Q: What is the starting design, and how does it sit on its target?

A: The target is a bacterial Activator of Hsp90 ATPase homologue 1/2-like C-terminal domain-containing protein: MSPSNWSTTGGPLNTRASGPAAWPISRPESKAARKWRKYKVPETTQVFRIVIRGSVEEVWREITKTDEPIACFFNSRMDVSALRPGSKLAMRTPNNAYTGVVGEILEVRPYQRFSHTFRFTHLNEPASKVTYDLEPVEGGVEFTLTIEDLPLGTKSAKQMVQGGSMIVNTLKAVIETGRPSLGTRAMFAFFRATQPFSPKKCRTEHWPVD

The starting minibinder is: KKKKEKKEEASILLFLLREALRKVLDARRHAGDGKDFEVEFEVRFDGNRFYLTAYKDDGDIIITVFNLNYDDDDD

This is the structural model for those sequences.
């Protein structure tokens, strides 16, 4: 799937950000996660962890819905043939015209774990693995985003590292307050306004899931 | 009030569009016509922080934006 040479120290946005296809990508956090680990993780791994004041059902529904855009996935619409291992997955613009991300579902354990591969459609880079873990804790849900097999030194790796932090924080905002922040909503409007300039190879017709 | 938030959202959007266009045109001018380029920059507007990346590769111009407001310890 993905090369194993990703060097991730995680944490705040760094200067190696790069642009994927038609649209928004994806950020990390690893400082707290590193404090809790007994052994080293591969450099190709990045972990983002946050506690969200809500239920596992609310979080699960939000990250697996297909009937409307998912705010924490950069307002993309998740299109799957079925929510089960082996099914194709695509993340598309809200109007379905463009597809920025494709993958294959690896694991679905309702209310506990969702995992899939991840590749940007505008790049010719190996796929990464993405895992979402939900753990009930005091005060809510511990949500962990783990990215593995990052192709180190690539635009994909930069984009996924930058996007991981935004994913977990936007998910928290949506579950706890009902919507993304004002700045994030403006960012979605920016994506919508610039969508017509998206590469032709990202057009959804090239990326079926059935 | 939702009307006030819509005006604020539009103001941020227009700022992002102007900054992205300006940076892309500047990067293209520095690189030369038809040449590839890559630029990254952070901007601040009305209490919001954004990280923008713009690059040209194989004829396509790709622009990404990340909202940084939730990442206050980026320094």
């Amino acid at each position: 799937m993905s090369p194993s040479n990703w060097s991730t120290t995680g944490g705040p946005l760094n200067t190696r950000a790069s642009g994927p296809a038609a649209w928004p990508i994806s950020r990390p956090e690893s400082k707290a996660a590193r404090k809790w680990r007994k052994y080293k993780v591969p450099e190709t791994t990045q972990v983002f962890r946050i506690v969200i004041r809500g239920s596992v059902e609310e979080v699960w529904r939000e990250i697996t819905k297909t009937d409307e855009p998912i705010a924490c996935f950069f307002n993309s619409r998740m299109d799957v043939s079925a929510l089960r291992p082996g099914s194709k997955l695509a993340m598309r613009t809200p109007n379905n015209a463009y597809t920025g991300v494709v993958g294959e579902i690896l694991e679905v354990r309702p209310y506990q774990r969702f995992s899939h591969t991840f590749r940007f459609t505008h790049l010719n880079e190996p796929a990464s693995k993405v895992t979402y873990d939900l753990e009930p804790v005091e005060g809510g849900v511990e949500f962990t985003l783990t990215i593995e097999d990052l192709p180190l030194g690539t635009k994909s790796a930069k984009q996924m590292v930058q996007g991981g932090s935004m994913i977990v924080n936007t998910l928290k905002a949506v579950i706890e307050t009902g919507r993304p922040s004002l700045g994030t909503r403006a960012m979605f409007a920016f994506f919508r306004a610039t969508q017509p300039f998206s590469p032709k190879k990202c057009r959804t017709e090239h990326w079926p899931v059935d | 009030k939702k009307k006030k938030e819509k005006k604020e959202e539009a103001s941020i959007l227009l700022f992002l569009l102007r900054e992205a266009l300006r940076k892309v045109l500047d990067a293209r001018r520095h690189a030369g016509d038809g040449k590839d380029f890559e630029v990254e920059f952070e901007v601040r507007f009305d209490g919001n922080r954004f990280y923008l990346t713009a690059y040209k590769d194989d004829g396509d111009i790709i622009i990404t934006v990340f909202n940084l407001n939730y990442d206050d310890d980026d320094d």

All structures and binding changes here are computed, not measured. The binder's helix lays L13, L16, L17 and A20 against target F190, while its third strand sets F66 among target F74, Q159, Q162, G163 and M166. Binder E5 forms salt bridges with target R179 and R185, and binder E40 with target K158.

Q: Take I to D at position 12, I to L at 62, T to V at 64 and V to L at 65. Is this mutant predicted to bind worse than the start?

A: Yes, far worse. The binder sits differently, and none of the four keeps a stable contact. In the helix, I12 had touched target L182 and A186, a nonpolar patch that probably disfavors aspartate. In the third strand, I62 loses target H122 and P199, and V65 loses M187 and F190.

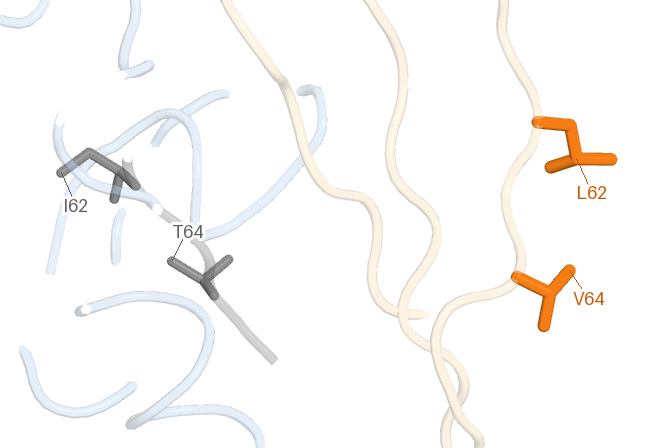
I to L at 62 and T to V at 64, with the old binder overlaid on the new pose and no target residue near enough to draw; close-ups show old side chains gray, new ones orange and target residues blue. Only one of the repeated predictions is pictured each time, with dashes for its possible hydrogen bonds; the description keeps to bonds found in a majority of the models.

Q: Does L to I at position 13 leave predicted binding better or worse than the start?

A: Much worse. This helix leucine touches target A189 and F190; isoleucine, in a shifted pose, meets A186 and A189 instead. Branching nearer the backbone may keep it from reaching the aromatic ring. A new hydrogen bond from binder D71 to target S165 does not compensate.

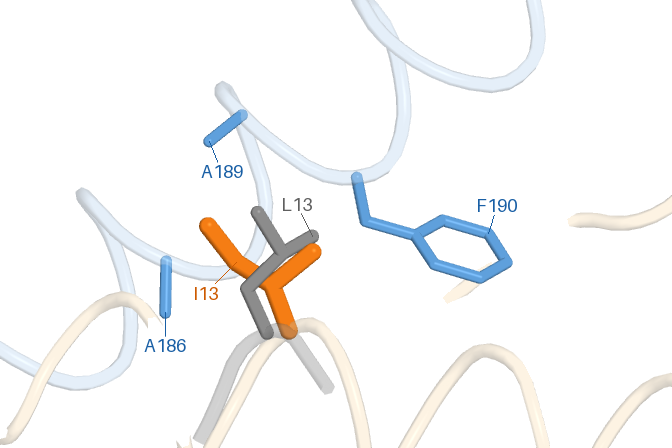
L to I at 13, with target A186, A189 and F190.

Q: Is predicted binding enhanced by T to I at position 53?

A: Yes, enhanced, and this becomes the current lead. The second-strand threonine has no lasting contact, whereas isoleucine rests against target K158, plausibly along the lysine's hydrocarbon stem. The pose adjusts, and binder Y55 and T64 gain hydrogen bonds to target Q159.

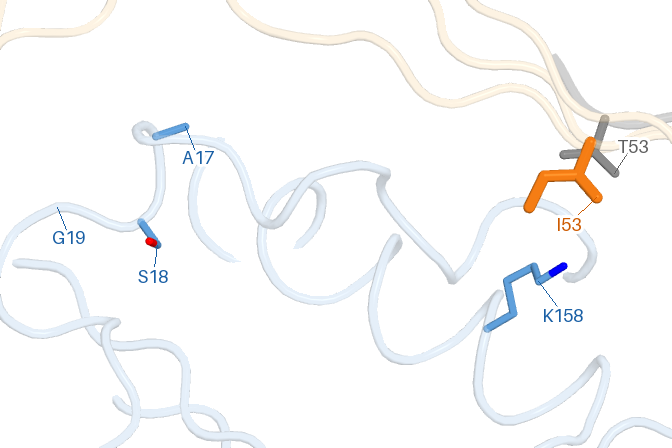
T to I at 53, with target A17, S18, G19 and K158.

Q: With Y to L at position 51, Y to T at 55, V to A at 65 and D to G at 72, is binding expected to weaken?

A: Yes, greatly, and no reliable pose emerges. In the current lead, second-strand Y51 touches target Q162 and Y55 hydrogen-bonds to H122 and Q159. Binder V65 meets target M187, F190 and F191, and loop residue D72 pairs with target R16. Every replacement is smaller, so lost surface and polar bonds may both count.

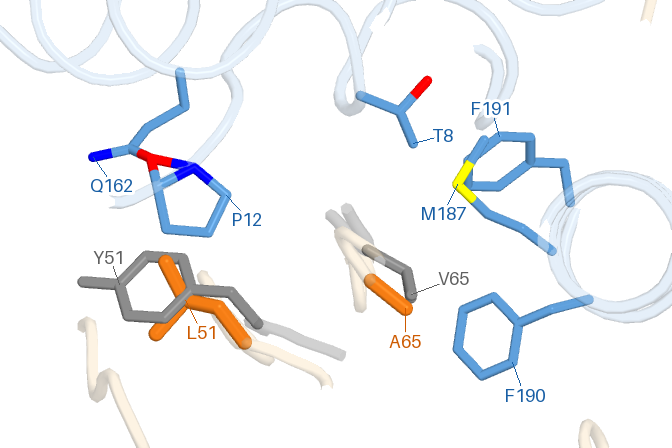
V to A at 65 and Y to L at 51, overlaid on the earlier pose near target Q162, M187, F190 and F191.

Q: Consider K to M at position 1, E to I at 9, T to N at 64 and D to M at 71. Is the modelled binding worse than the current lead's?

A: No, it's better, and all four carry forward alongside I53. In the helix, I9 trades glutamate's contact with target R185 for nonpolar L182 and keeps A186. Third-strand N64 retains the hydrogen bond to target Q159 and adds W6. Neither methionine makes a steady contact. As the pose shifts, binder D58 gains a salt bridge to target K201, and E5 reaches target L182 while I12 leaves it. No single replacement can take the credit.

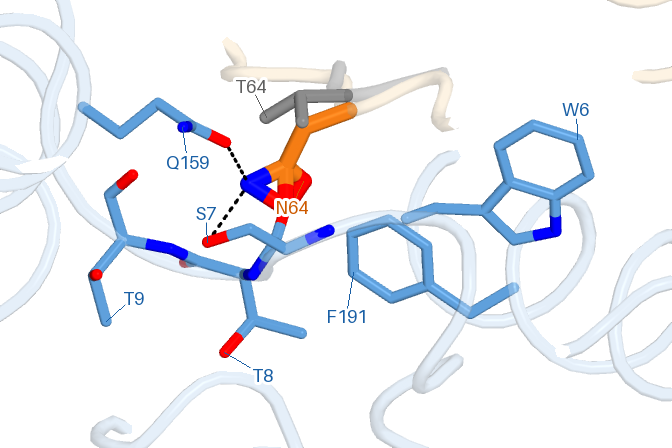
T to N at 64, with target residues including W6, Q159 and F191.

Q: Tell me how predicted binding fares with E to A at position 5, E to F at 42, D to T at 60 and L to Y at 68.

A: Far worse, with no dependable placement. Alanine cannot keep E5's salt bridges to target R179 and R185, one possible cause. Third-strand D60 had touched target P199, while E42 and L68 had little or no contact.

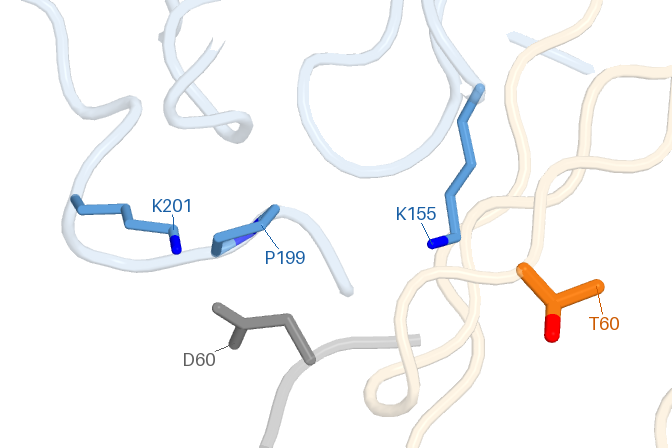
D to T at 60, overlaid on the earlier pose with target K155, P199 and K201.

Q: Do E to T at position 5, I to T at 9, L to Y at 16 and E to D at 40 enhance computed binding?

A: No, it is sharply diminished, and the pose is uncertain. The threonines remove the charge facing the target's arginines and some nonpolar surface facing its L182. Tyrosine may crowd target F190, and aspartate shortens the reach toward target K158.

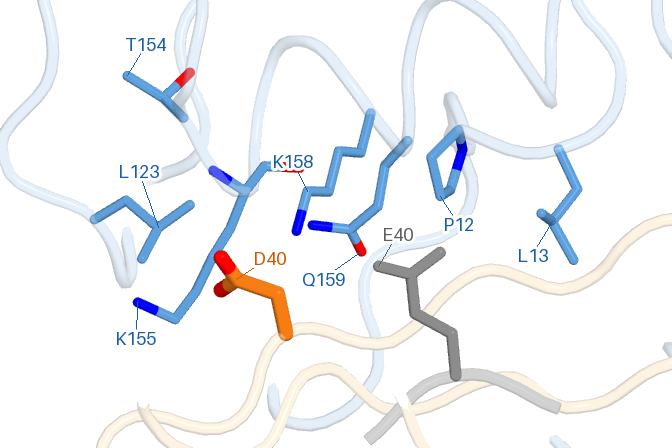
E to D at 40, overlaid on the earlier pose with target residues including K155, K158 and Q159.

Q: Is E to S at position 40, by itself, expected to bind worse?

A: Yes, far worse, and the binder cannot be placed with confidence. Serine is short and uncharged, so it cannot reproduce this first-strand glutamate's salt bridge to target K158. With nothing else changed, that pairing looks important.

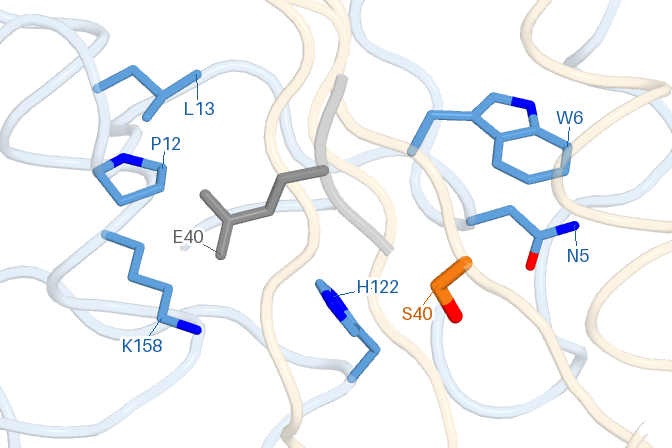
E to S at 40, overlaid on the earlier pose with target residues including H122 and K158.

Q: What about E to R at position 5, L to R at 13, D to N at 58 and N to Q at 67: worse in the prediction?

A: Yes, by a wide margin, with no trustworthy pose. The new arginines would face the target's own arginines and its nonpolar A189 and F190. Loop residue 58 loses the charge that pairs with target K201, and the longer glutamine may disturb third-strand N67's hydrogen bonds to target S181 and T184.

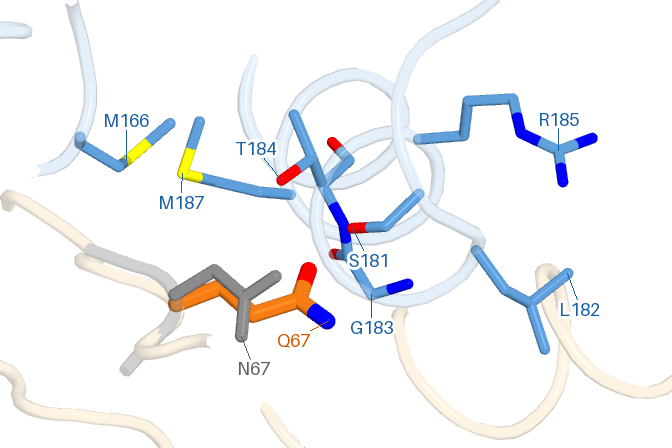
N to Q at 67, overlaid on the earlier pose with target residues including S181, G183 and T184.

Q: Does Y to F at position 51 leave modelled binding better or worse?

A: Neither; it looks about equal, so the current lead stays. Without the hydroxyl, the pose shifts and the ring no longer holds against target Q162, suggesting that contact is dispensable.

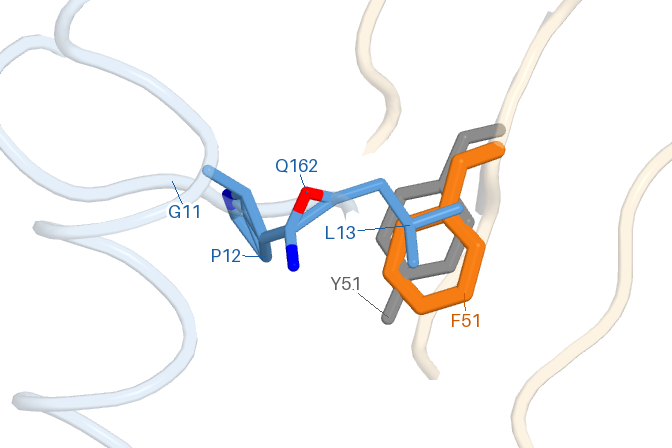
Y to F at 51, with target G11, P12, L13 and Q162.

Q: Is predicted binding enhanced by L to A at position 17, A to V at 20, I to R at 61 and D to E at 74?

A: No, it falls steeply, and no clear pose remains. Helix residues L17 and A20 both touch target F190, so shrinking one and enlarging the other may spoil the fit. Binder I61 and D74 had no regular target contact, so contacts say little about their part.

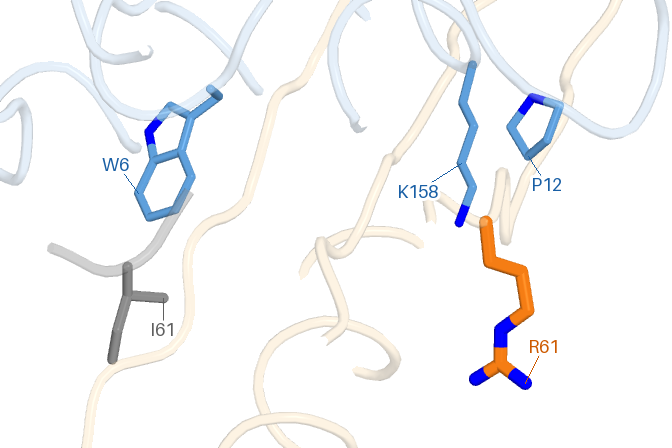
I to R at 61, overlaid on the earlier pose with target W6, P12 and K158.

Q: Is a mutant with L to F at position 16, Y to L at 55, I to F at 61 and L to Y at 68 expected to bind worse?

A: Yes, much worse, without a reliable pose. Leucine cannot make Y55's hydrogen bonds to target H122 and Q159, and phenylalanine at 16 may be too bulky beside target F190. The other two positions had contributed little direct contact.

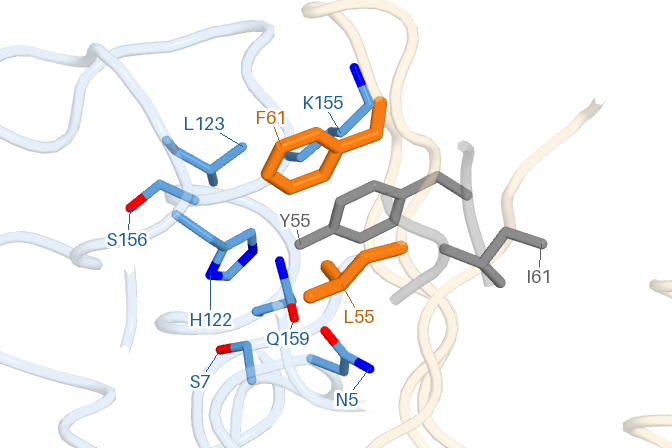
Y to L at 55 and I to F at 61, overlaid on the earlier pose near target H122, K155 and Q159.

Q: Take E to D at position 8, A to E at 20, Y to W at 51 and I to K at 61. Is computed binding worse than the current lead's?

A: Yes, far worse, and the placement is unresolved. Glutamate at 20 would bring charge against target F190, the shorter helix residue 8 may miss target L182, and tryptophan adds bulk by target Q162. Their effects cannot be separated.

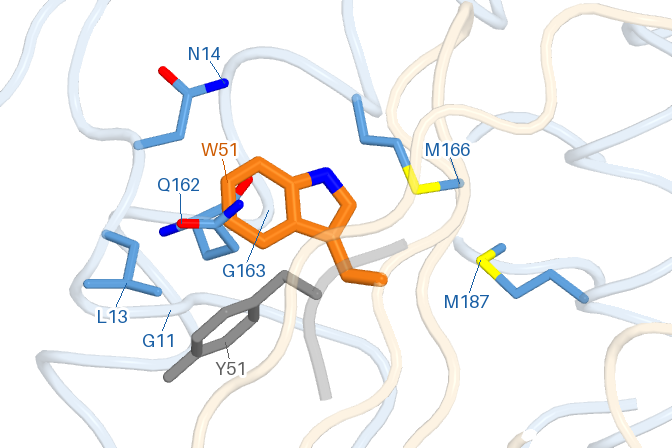
Y to W at 51, overlaid on the earlier pose with target residues including Q162, G163 and M166.

Q: Tell me whether D to H at position 57 makes predicted binding better or worse.

A: Neither, and the current lead is kept. This second-strand aspartate only grazes target L123 and K155. Histidine settles against L123 in a shifted pose, apparently adding little.

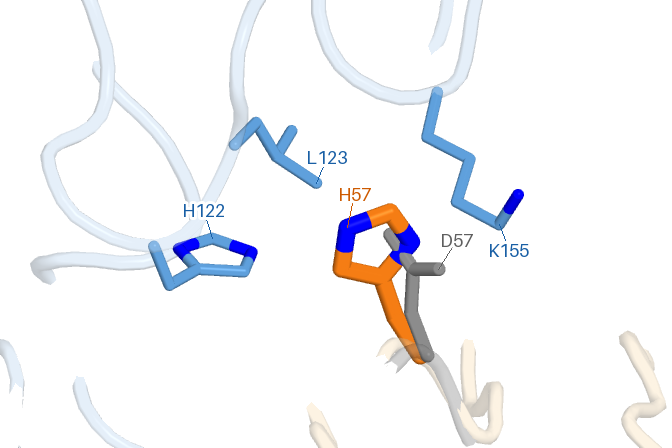
D to H at 57, with target H122, L123 and K155.

Q: Do L to P at position 17, D to Y at 60, I to R at 62 and F to Q at 66 enhance modelled binding?

A: No, it is greatly diminished, with no credible pose. Proline may kink the helix beside target F190. In the third strand, tyrosine adds bulk by target P199, arginine puts charge where I62 meets target W6, H122 and P199, and glutamine removes the ring nestled between target F74 and M166.

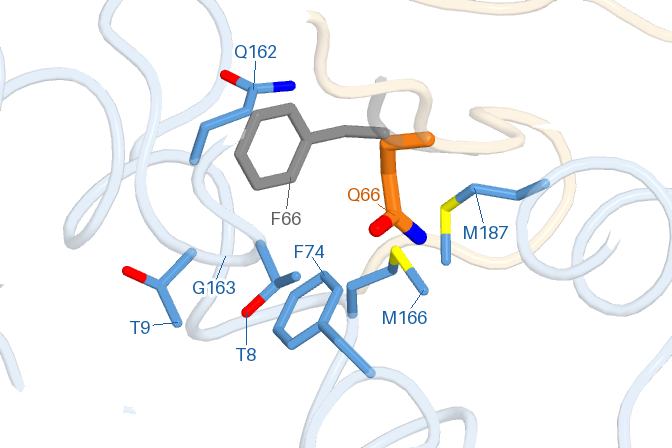
F to Q at 66, overlaid on the earlier pose with target residues including F74, G163 and M166.

Q: Which design comes out best?

A: The current lead, carrying M1, I9, I53, N64 and M71, is predicted to bind far better than the start: MKKKEKKEIASILLFLLREALRKVLDARRHAGDGKDFEVEFEVRFDGNRFYLIAYKDDGDIIINVFNLNYMDDDD

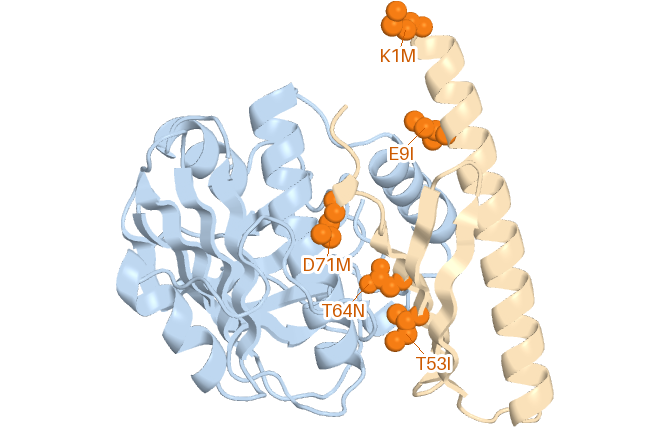
The whole final complex, with the target pale blue, the binder pale orange and side chains that differ from the start as orange spheres.

Q: What does this target want from a binder?

A: The predictions favor a nonpolar face around target F190, made by binder L13, L16, L17, A20, I63 and V65, with acidic partners for the target's positive charges: E40 for K158, E5 for R179 and R185, and D58 for K201. They also favor isoleucine at binder position 53, an aromatic F66, nonpolar I9 and I62, and hydrogen bonding from Y55, N64 and N67.

Single replacements give the firmest evidence: I53 helps, leucine at 13 and glutamate at 40 matter, and positions 51 and 57 tolerate some change. Grouped replacements suggest, less certainly, avoiding charge on the nonpolar face, resized side chains around target F190, and the loss of salt bridges.